User: I want to learn what makes a binder better against one target, the OmpA-like domain-containing protein from Neoroseomonas lacus. The binder is a nanobody of 115 residues, numbered sequentially along the chain. Here are the starting sequences.
Target: MAPAQMGRVDVIGHIDGAEVQRGLSIVGEQRARAVAEWLIAAGISRGLVRLCPVNVRDMLVPTPPGVAEPWNRWTEVVRQ
Starting binder: EVQLVESGGGLVQTGDSLRLSCAASGSLADYPQIAWFRQAPGKQRELVARVLNAKEPTYADFAKVRFTISRDTAKQTVYLQMSSLRPEDTAVYYCAVHSGGIPYWGQGTQVTVSS
How does the starting design sit?

Reply: First, a caution: every structure and every effect on binding discussed here is computed from structural models, and none of it is measured.

In the model, the binder straddles a ridge on the target built around Pro70 and Trp71, with Trp74 and Thr75 on a neighbouring strand. From CDR1, the binder's Gln33 lies against Pro70 and Trp71, and Ala35 touches Trp71. From CDR2, Arg50 forms a salt bridge with the target's Glu69 and also rests on Trp71, while Leu52 covers Pro70. From CDR3, His98 contacts Trp71 and Trp74, Gly100 and Gly101 hydrogen-bond through their backbones to Thr75, Ile102 reaches Val35 and Val77, and Pro103 sits on Trp74. Framework residues Phe37 and Leu47 add greasy contacts around Val61. This design is the first parent sequence.

User: Trial 1 changes CDR2. Does Arg50His impair the predicted binding of this binder to the target?

Reply: Yes, predicted binding is impaired, and by a large margin. Arg50 pairs with the target's Glu69 and lies on Trp71. With His50, the model finds no placement it can trust, so the new contacts can't be read. A likely reason is charge: histidine is shorter and mostly neutral, a weaker partner for an acid. The parent sequence stays as it is.

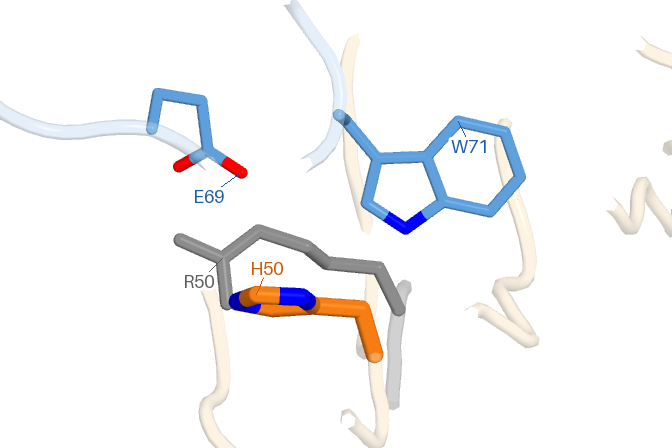
Close-up of Arg50His, with the old side chain in gray, the new one in orange, and the target's Glu69 and Trp71 in blue. Here and below, any dashes link polar atoms that lie close in one sampled model; the discussion ignores those that don't recur across predictions.

User: Trial 2 combines three mutations: Ile34Leu in CDR1, Arg50Glu in CDR2 and Pro103Arg in CDR3. Tell me plainly whether they help or harm the predicted binding.

Reply: They harm it, with a large predicted loss. Ile34 only grazes the target's Trp71, Arg50 holds Glu69, and Pro103 covers Trp74. The triple mutant has no reliable modelled pose. Glu50 would put a negative charge opposite the target's own acid, which plausibly contributes, but the trial can't divide the blame among the three. The parent sequence is unchanged.

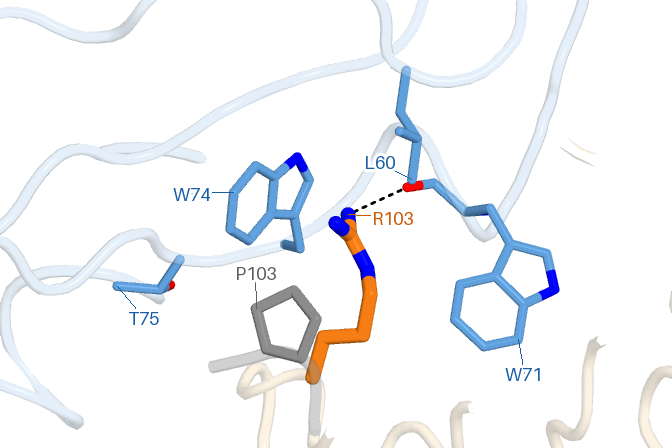
Close-up of Pro103Arg, with the target's Leu60, Trp71, Trp74 and Thr75.

User: Trial 3 isolates position 34 in CDR1. Suppose someone swapped in Ile34Val. Would that be an upgrade for predicted binding?

Reply: No, a downgrade: predicted binding is plainly worse. Valine is just one carbon smaller than isoleucine, and both make only marginal contact with the target's Trp71. The contacts therefore don't explain the loss. Ile34 stays in the parent sequence.

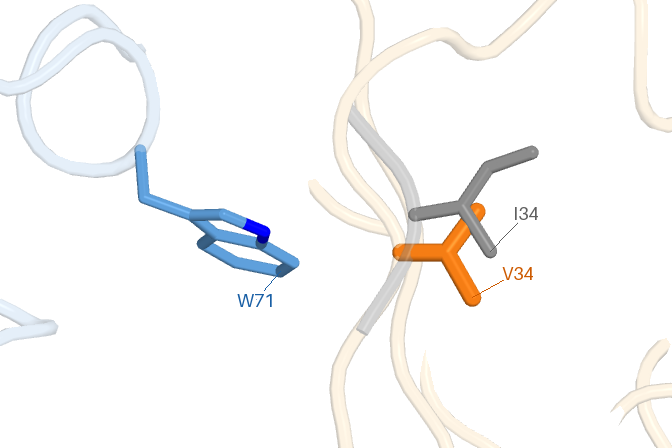
Close-up of Ile34Val beside the target's Trp71.

User: Trial 4 takes Gln33Glu and Ile34Met in CDR1 together with Leu52Thr in CDR2. My supervisor asked me to check this one: is that version predicted to be a better binder than the parent sequence?

Reply: No, it's predicted to be a poorer binder. Glu33 gains a hydrogen bond to the target's Trp71 but gives up Pro70, and Met34 still only brushes Trp71. Thr52 has no steady contact, whereas Leu52 covered Pro70. Elsewhere, Arg50 no longer packs against Glu69, and His98 leaves Trp74, trading its hydrogen bond to the Trp71 backbone for ones to the backbones of Pro70 and Arg73. Losing greasy cover over Pro70 may matter, though the three mutations can't be separated. The parent sequence holds.

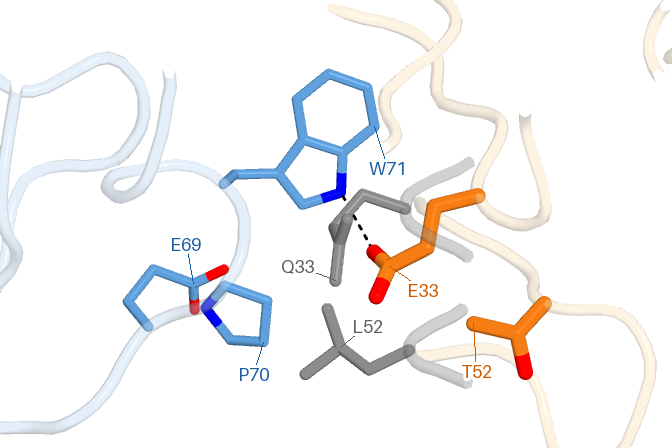
Close-up of Gln33Glu and Leu52Thr, with the target's Glu69, Pro70 and Trp71.

User: Trial 5 moves to the CDR3 glycine that pairs with the target's strand. What's the effect of Gly101Arg on predicted binding?

Reply: Negative: the predicted binding is plainly worse. The backbone pairing between residue 101 and the target's Thr75 survives, and His98 gains a hydrogen bond to the backbone of Arg73. The losses are in CDR2, where Arg50 no longer packs on Glu69 or Trp71 and Leu52 comes away from Pro70. Perhaps a large side chain where glycine had none disturbs the fit. Gly101 stays in the parent sequence.

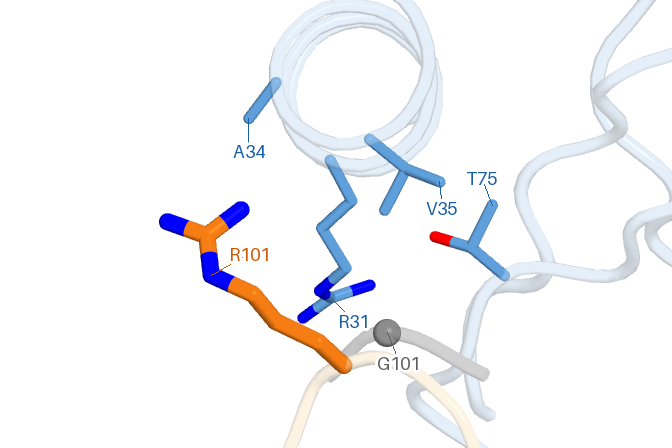
Close-up of Gly101Arg, with the target's Arg31, Ala34, Val35 and Thr75.

User: Trial 6 tries a smaller, uncharged side chain at the same place. Does Gly101Thr impair predicted binding?

Reply: Yes, and the predicted loss is large. Thr101 also keeps the backbone pairing with the target's Thr75. Gln33 gains hydrogen bonds to Trp71, and His98 gains one to the backbone of Arg73 while losing its bond to the backbone of Trp71. Arg50 again loses its packing on Glu69 and Trp71. Even a modest side chain seems unwelcome here, though the contacts don't show why threonine should cost more than arginine. The parent sequence is still the starting design.

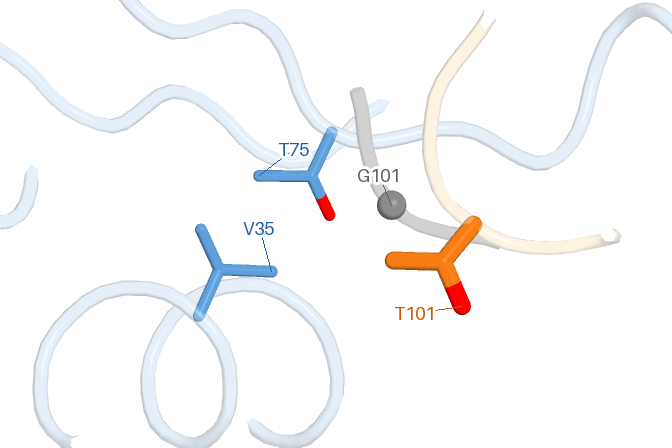
Close-up of Gly101Thr, with the target's Val35 and Thr75.

User: Trial 7 returns to CDR2, at the residue over Pro70. Tell me plainly whether Leu52Val helps or harms the predicted binding.

Reply: It helps: predicted binding is plainly better. Leu52 covers only the target's Pro70, while Val52 covers Pro70 and Trp71 together. The backbone of Ile34 also gains a hydrogen bond to Trp71. The likely reason is that valine remains greasy while its smaller, more compact shape suits this spot. Leu52Val is carried forward, so the parent sequence now has Val52.

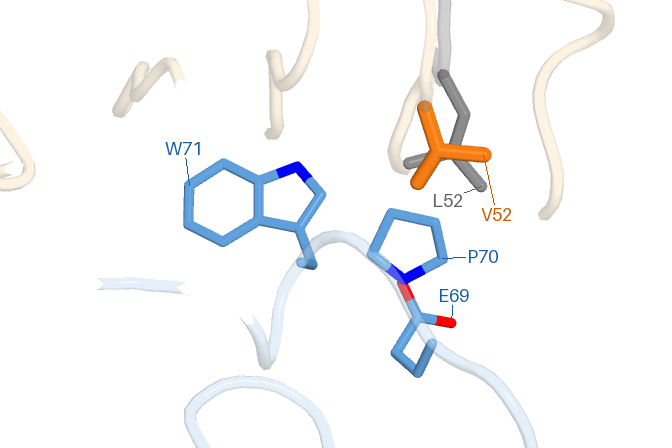
Close-up of Leu52Val, with the target's Glu69, Pro70 and Trp71.

User: Trial 8 changes the neighbouring CDR2 residue. Suppose someone swapped in Asn53Ser. Would that be an upgrade for predicted binding?

Reply: No, more of a wash: the prediction is about the same. Asn53 only grazes the target's Pro70, and Ser53 has no steady contact at all. One small polar residue replaces another at the edge of the interface, so little is at stake. The mutation isn't carried forward, and Asn53 stays.

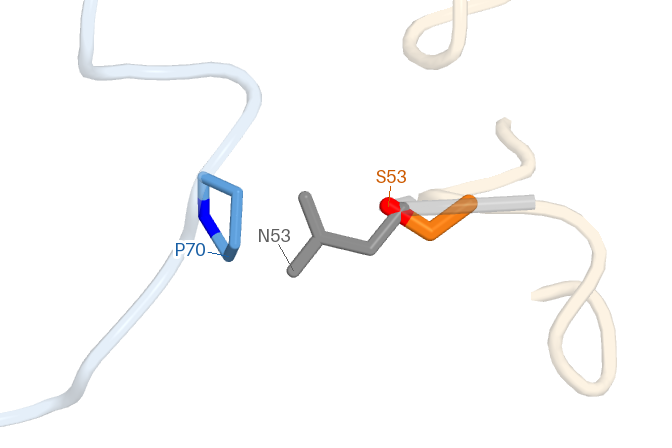
Close-up of Asn53Ser beside the target's Pro70.

User: Trial 9 goes to the other CDR3 glycine. Is the Gly100Asp version predicted to be a better binder than the parent sequence?

Reply: No, it's predicted to be a much poorer one. Gly100 hydrogen-bonds through its backbone to the target's Thr75, and Asp100 has no steady contact. The Ile34 backbone bond to Trp71 disappears too, as does the packing of Val52 on that tryptophan. Probably the added side chain doesn't suit a spot where glycine lets the backbone come close. Gly100 remains in the parent sequence.

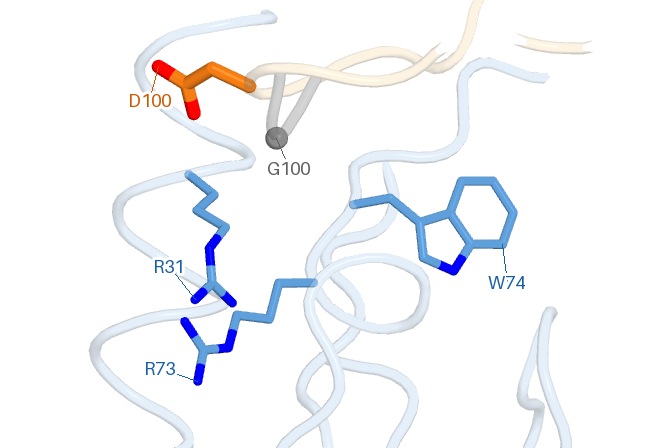
Close-up of Gly100Asp, with the target's Arg31, Arg73 and Trp74.

User: Trial 10 makes three CDR3 mutations at once: His98Phe, Gly100Lys and Gly101Leu. What's their effect on predicted binding?

Reply: Negative, and strongly so in the prediction. His98 both packs on the target's Trp71 and Trp74 and hydrogen-bonds to the Trp71 backbone; phenylalanine is aromatic but its side chain can't form that bond. Both glycines pair with Thr75. The mutant has no dependable modelled pose, so its contacts are unknown and no single mutation can be blamed. The parent sequence stands.

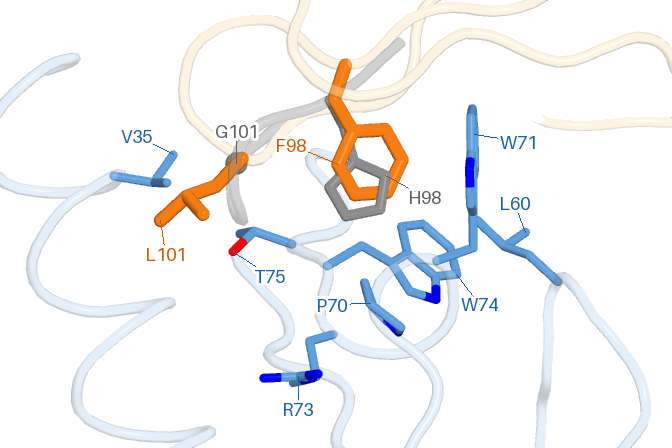
Close-up of His98Phe and Gly101Leu, with the target's Val35, Leu60, Pro70, Trp71, Arg73, Trp74 and Thr75.

User: Trial 11 joins Asn53Arg in CDR2 with Val97Asn and Gly100Glu in CDR3. Does this set impair predicted binding?

Reply: Yes, with a large predicted loss. Arg53 makes no steady contact, and Asn97 merely grazes the target's Trp71, as Val97 did. Glu100 loses the backbone bonds to Thr75, and Val52 comes off both Pro70 and Trp71. The Ile34 backbone bond to Trp71 goes as well. His98 gains hydrogen bonds to the backbones of Pro70 and Arg73, evidently not enough to compensate. Replacing Gly100 is a plausible culprit given trial 9, but this trial doesn't isolate it. Nothing is carried forward.

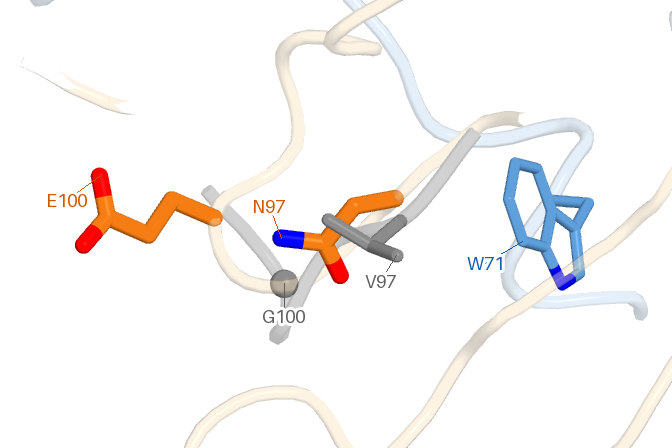
Close-up of Gly100Glu and Val97Asn near the target's Trp71, with the old binder laid onto the new pose.

User: Trial 12 tests the CDR3 proline on its own. Tell me plainly whether Pro103Asp helps or harms the predicted binding.

Reply: It harms it, and the predicted drop is large. Pro103 lies against the target's Trp74. With Asp103 the model offers no pose worth trusting. A charged side chain is probably a poor replacement for a greasy one beside a large aromatic ring. Pro103 stays in the parent sequence.

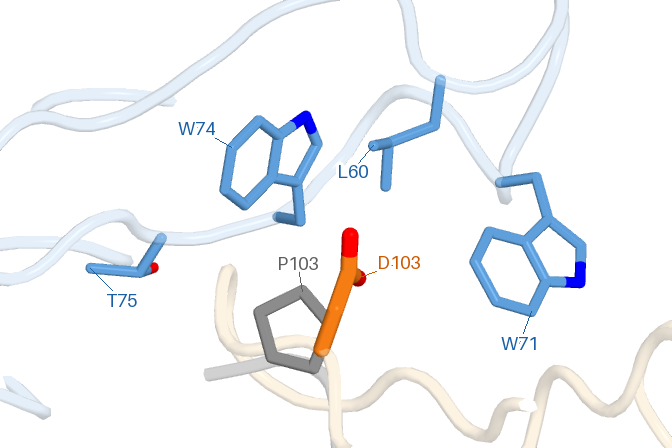
Close-up of Pro103Asp, with the variant laid onto the earlier design's pose and the target's Leu60, Trp71, Trp74 and Thr75 drawn.

User: Trial 13 puts Ala96Ile, Gly100Ser and Pro103Ser into CDR3 together. Suppose someone swapped them in. Would that be an upgrade for predicted binding?

Reply: No, a large predicted downgrade. Ala96 packs on the target's Trp71, Gly100 pairs with Thr75, and Pro103 covers Trp74. The model can't place the triple mutant with confidence. Ile96 adds bulk, Ser100 adds a side chain and Ser103 swaps a greasy contact for a polar one; any of these could hurt, and the trial can't say which does. The parent sequence is unchanged.

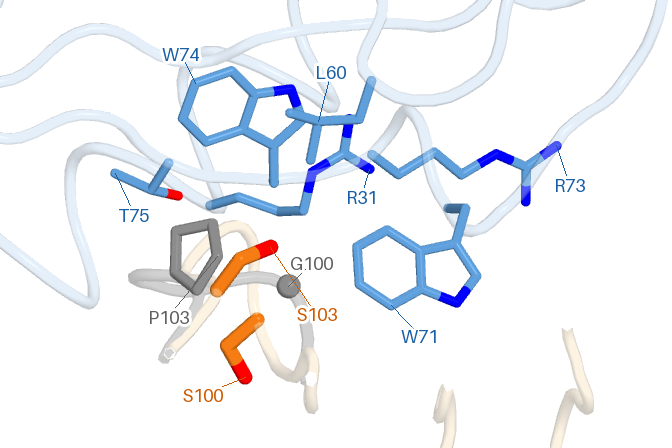
Close-up of Pro103Ser and Gly100Ser, with the variant laid onto the earlier design's pose and the target's Arg31, Leu60, Trp71, Arg73, Trp74 and Thr75 drawn.

User: Trial 14 pairs Gln33Asn in CDR1 with Ile102Thr and Pro103Ile in CDR3. Is this version predicted to be a better binder than the parent sequence?

Reply: Yes, it's predicted to be the better binder, by a plain margin. Asn33 keeps the target's Trp71 but releases Pro70. Thr102 gives up Val77 and hydrogen-bonds to the backbone of Thr75. Ile103 covers Trp71 as well as Trp74. His98 shifts its hydrogen bonding from the Trp71 backbone to those of Pro70 and Arg73, and also packs on Pro70. In exchange, the Ile34 backbone bond and the Val52 contact with Trp71 are lost. The wider greasy cover from Ile103 may help, but credit belongs to the set. All three mutations join Val52 in the parent sequence.

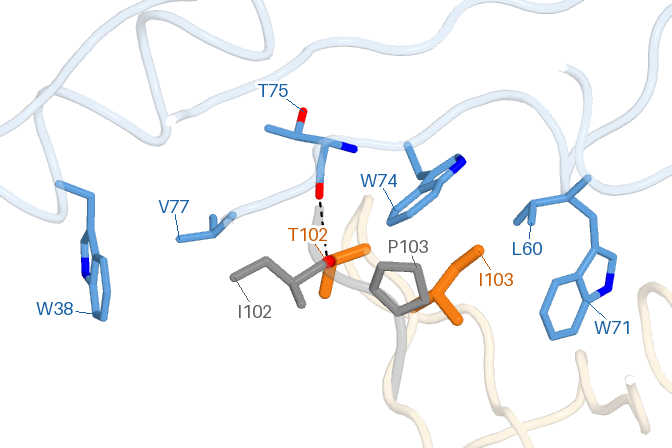
Close-up of Pro103Ile and Ile102Thr, with the target's Trp38, Leu60, Trp71, Trp74, Thr75 and Val77.

User: Trial 15 alters the new residue at 103. What's the effect of Ile103Leu on predicted binding?

Reply: Negative, with a large predicted loss. That's surprising, because Leu103 keeps the target's Trp71 and Trp74 and adds Leu60. The two side chains are equally greasy and differ only in branching, so the contacts don't explain the result. More contact isn't automatically better. Ile103 stays.

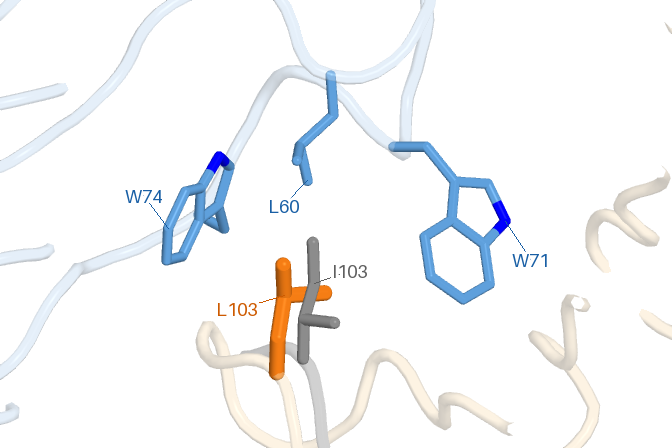
Close-up of Ile103Leu, with the target's Leu60, Trp71 and Trp74.

User: Trial 16 keeps a branched shape there but makes it more polar. Does Ile103Thr impair predicted binding?

Reply: Yes, predicted binding is badly impaired. Ile103 spans the target's Trp71 and Trp74, whereas the Thr103 variant has no pose the model can vouch for. Threonine is smaller and carries a hydroxyl, so it probably offers the two tryptophans too little greasy surface. The parent sequence keeps Ile103.

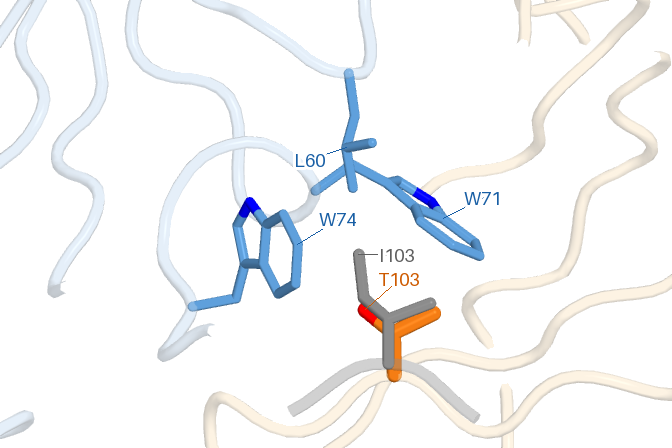
Close-up of Ile103Thr, with the target's Leu60, Trp71 and Trp74.

User: Trial 17 goes back to the glycine at 101. Tell me plainly whether Gly101Pro helps or harms the predicted binding.

Reply: It harms it, plainly though not drastically in the prediction. Pro101 keeps the backbone pairing with the target's Thr75, gains a further backbone hydrogen bond there and packs on Val35. On contacts alone it looks richer, so they don't explain the loss. Gly101 stays.

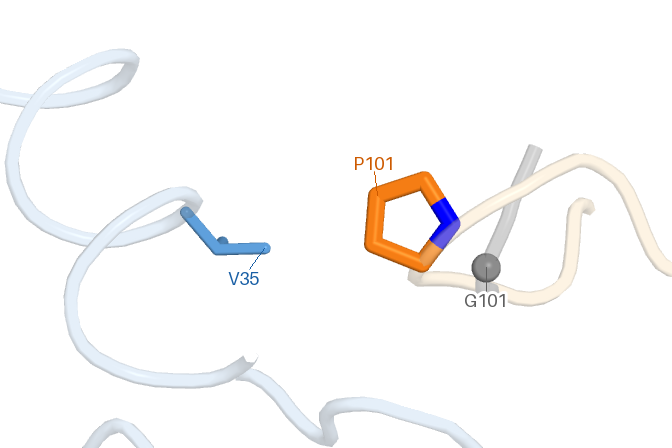
Close-up of Gly101Pro beside the target's Val35.

User: Which design is the overall best, then?

Reply: The one from trial 14, carrying Gln33Asn, Leu52Val, Ile102Thr and Pro103Ile. Its predicted binding is plainly better than the starting design's, and its modelled interface is confident.
Final binder: EVQLVESGGGLVQTGDSLRLSCAASGSLADYPNIAWFRQAPGKQRELVARVVNAKEPTYADFAKVRFTISRDTAKQTVYLQMSSLRPEDTAVYYCAVHSGGTIYWGQGTQVTVSS

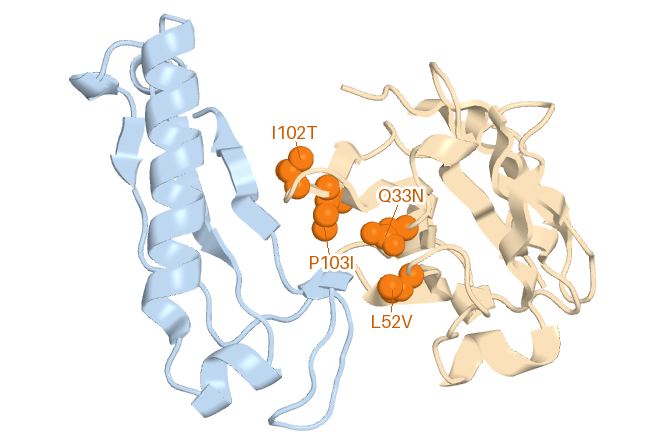
The whole final complex, with the target in pale blue, the binder in pale orange, and the side chains that differ from the start as orange spheres.

User: What does this target want from a binder?

Reply: The predictions favor greasy, well-shaped cover over the target's Pro70, Trp71 and Trp74, framed by a few polar anchors.

At 103, they favor isoleucine across the two tryptophans. Leucine and threonine each fare far worse in its place, and aspartate fares far worse than the original proline. At 52, valine over Pro70 beats leucine; threonine appears only in a losing combination.

At 50, keep arginine, whose positive charge answers the target's Glu69. Histidine alone is much worse, and glutamate fails in company.

At 100 and 101, keep glycine beside Thr75. Every replacement tried at either position is in a losing design, with Gly100Asp, Gly101Arg, Gly101Thr and Gly101Pro each losing alone. At 101 the pairing with Thr75 can persist and the prediction still worsens, so a retained hydrogen bond is no guarantee.

At 34, keep isoleucine, since even valine costs something. Position 53 tolerates serine and seems to matter little. His98 is worth keeping for its hydrogen bonds to the target's backbone, though its replacement was tested only alongside others. Asn33 and Thr102 belong to the best design, but their separate contributions are unknown.

Above all, avoid charge or lost greasy surface against the tryptophans, and side chains where the glycines sit. Don't judge a mutation by its number of contacts alone.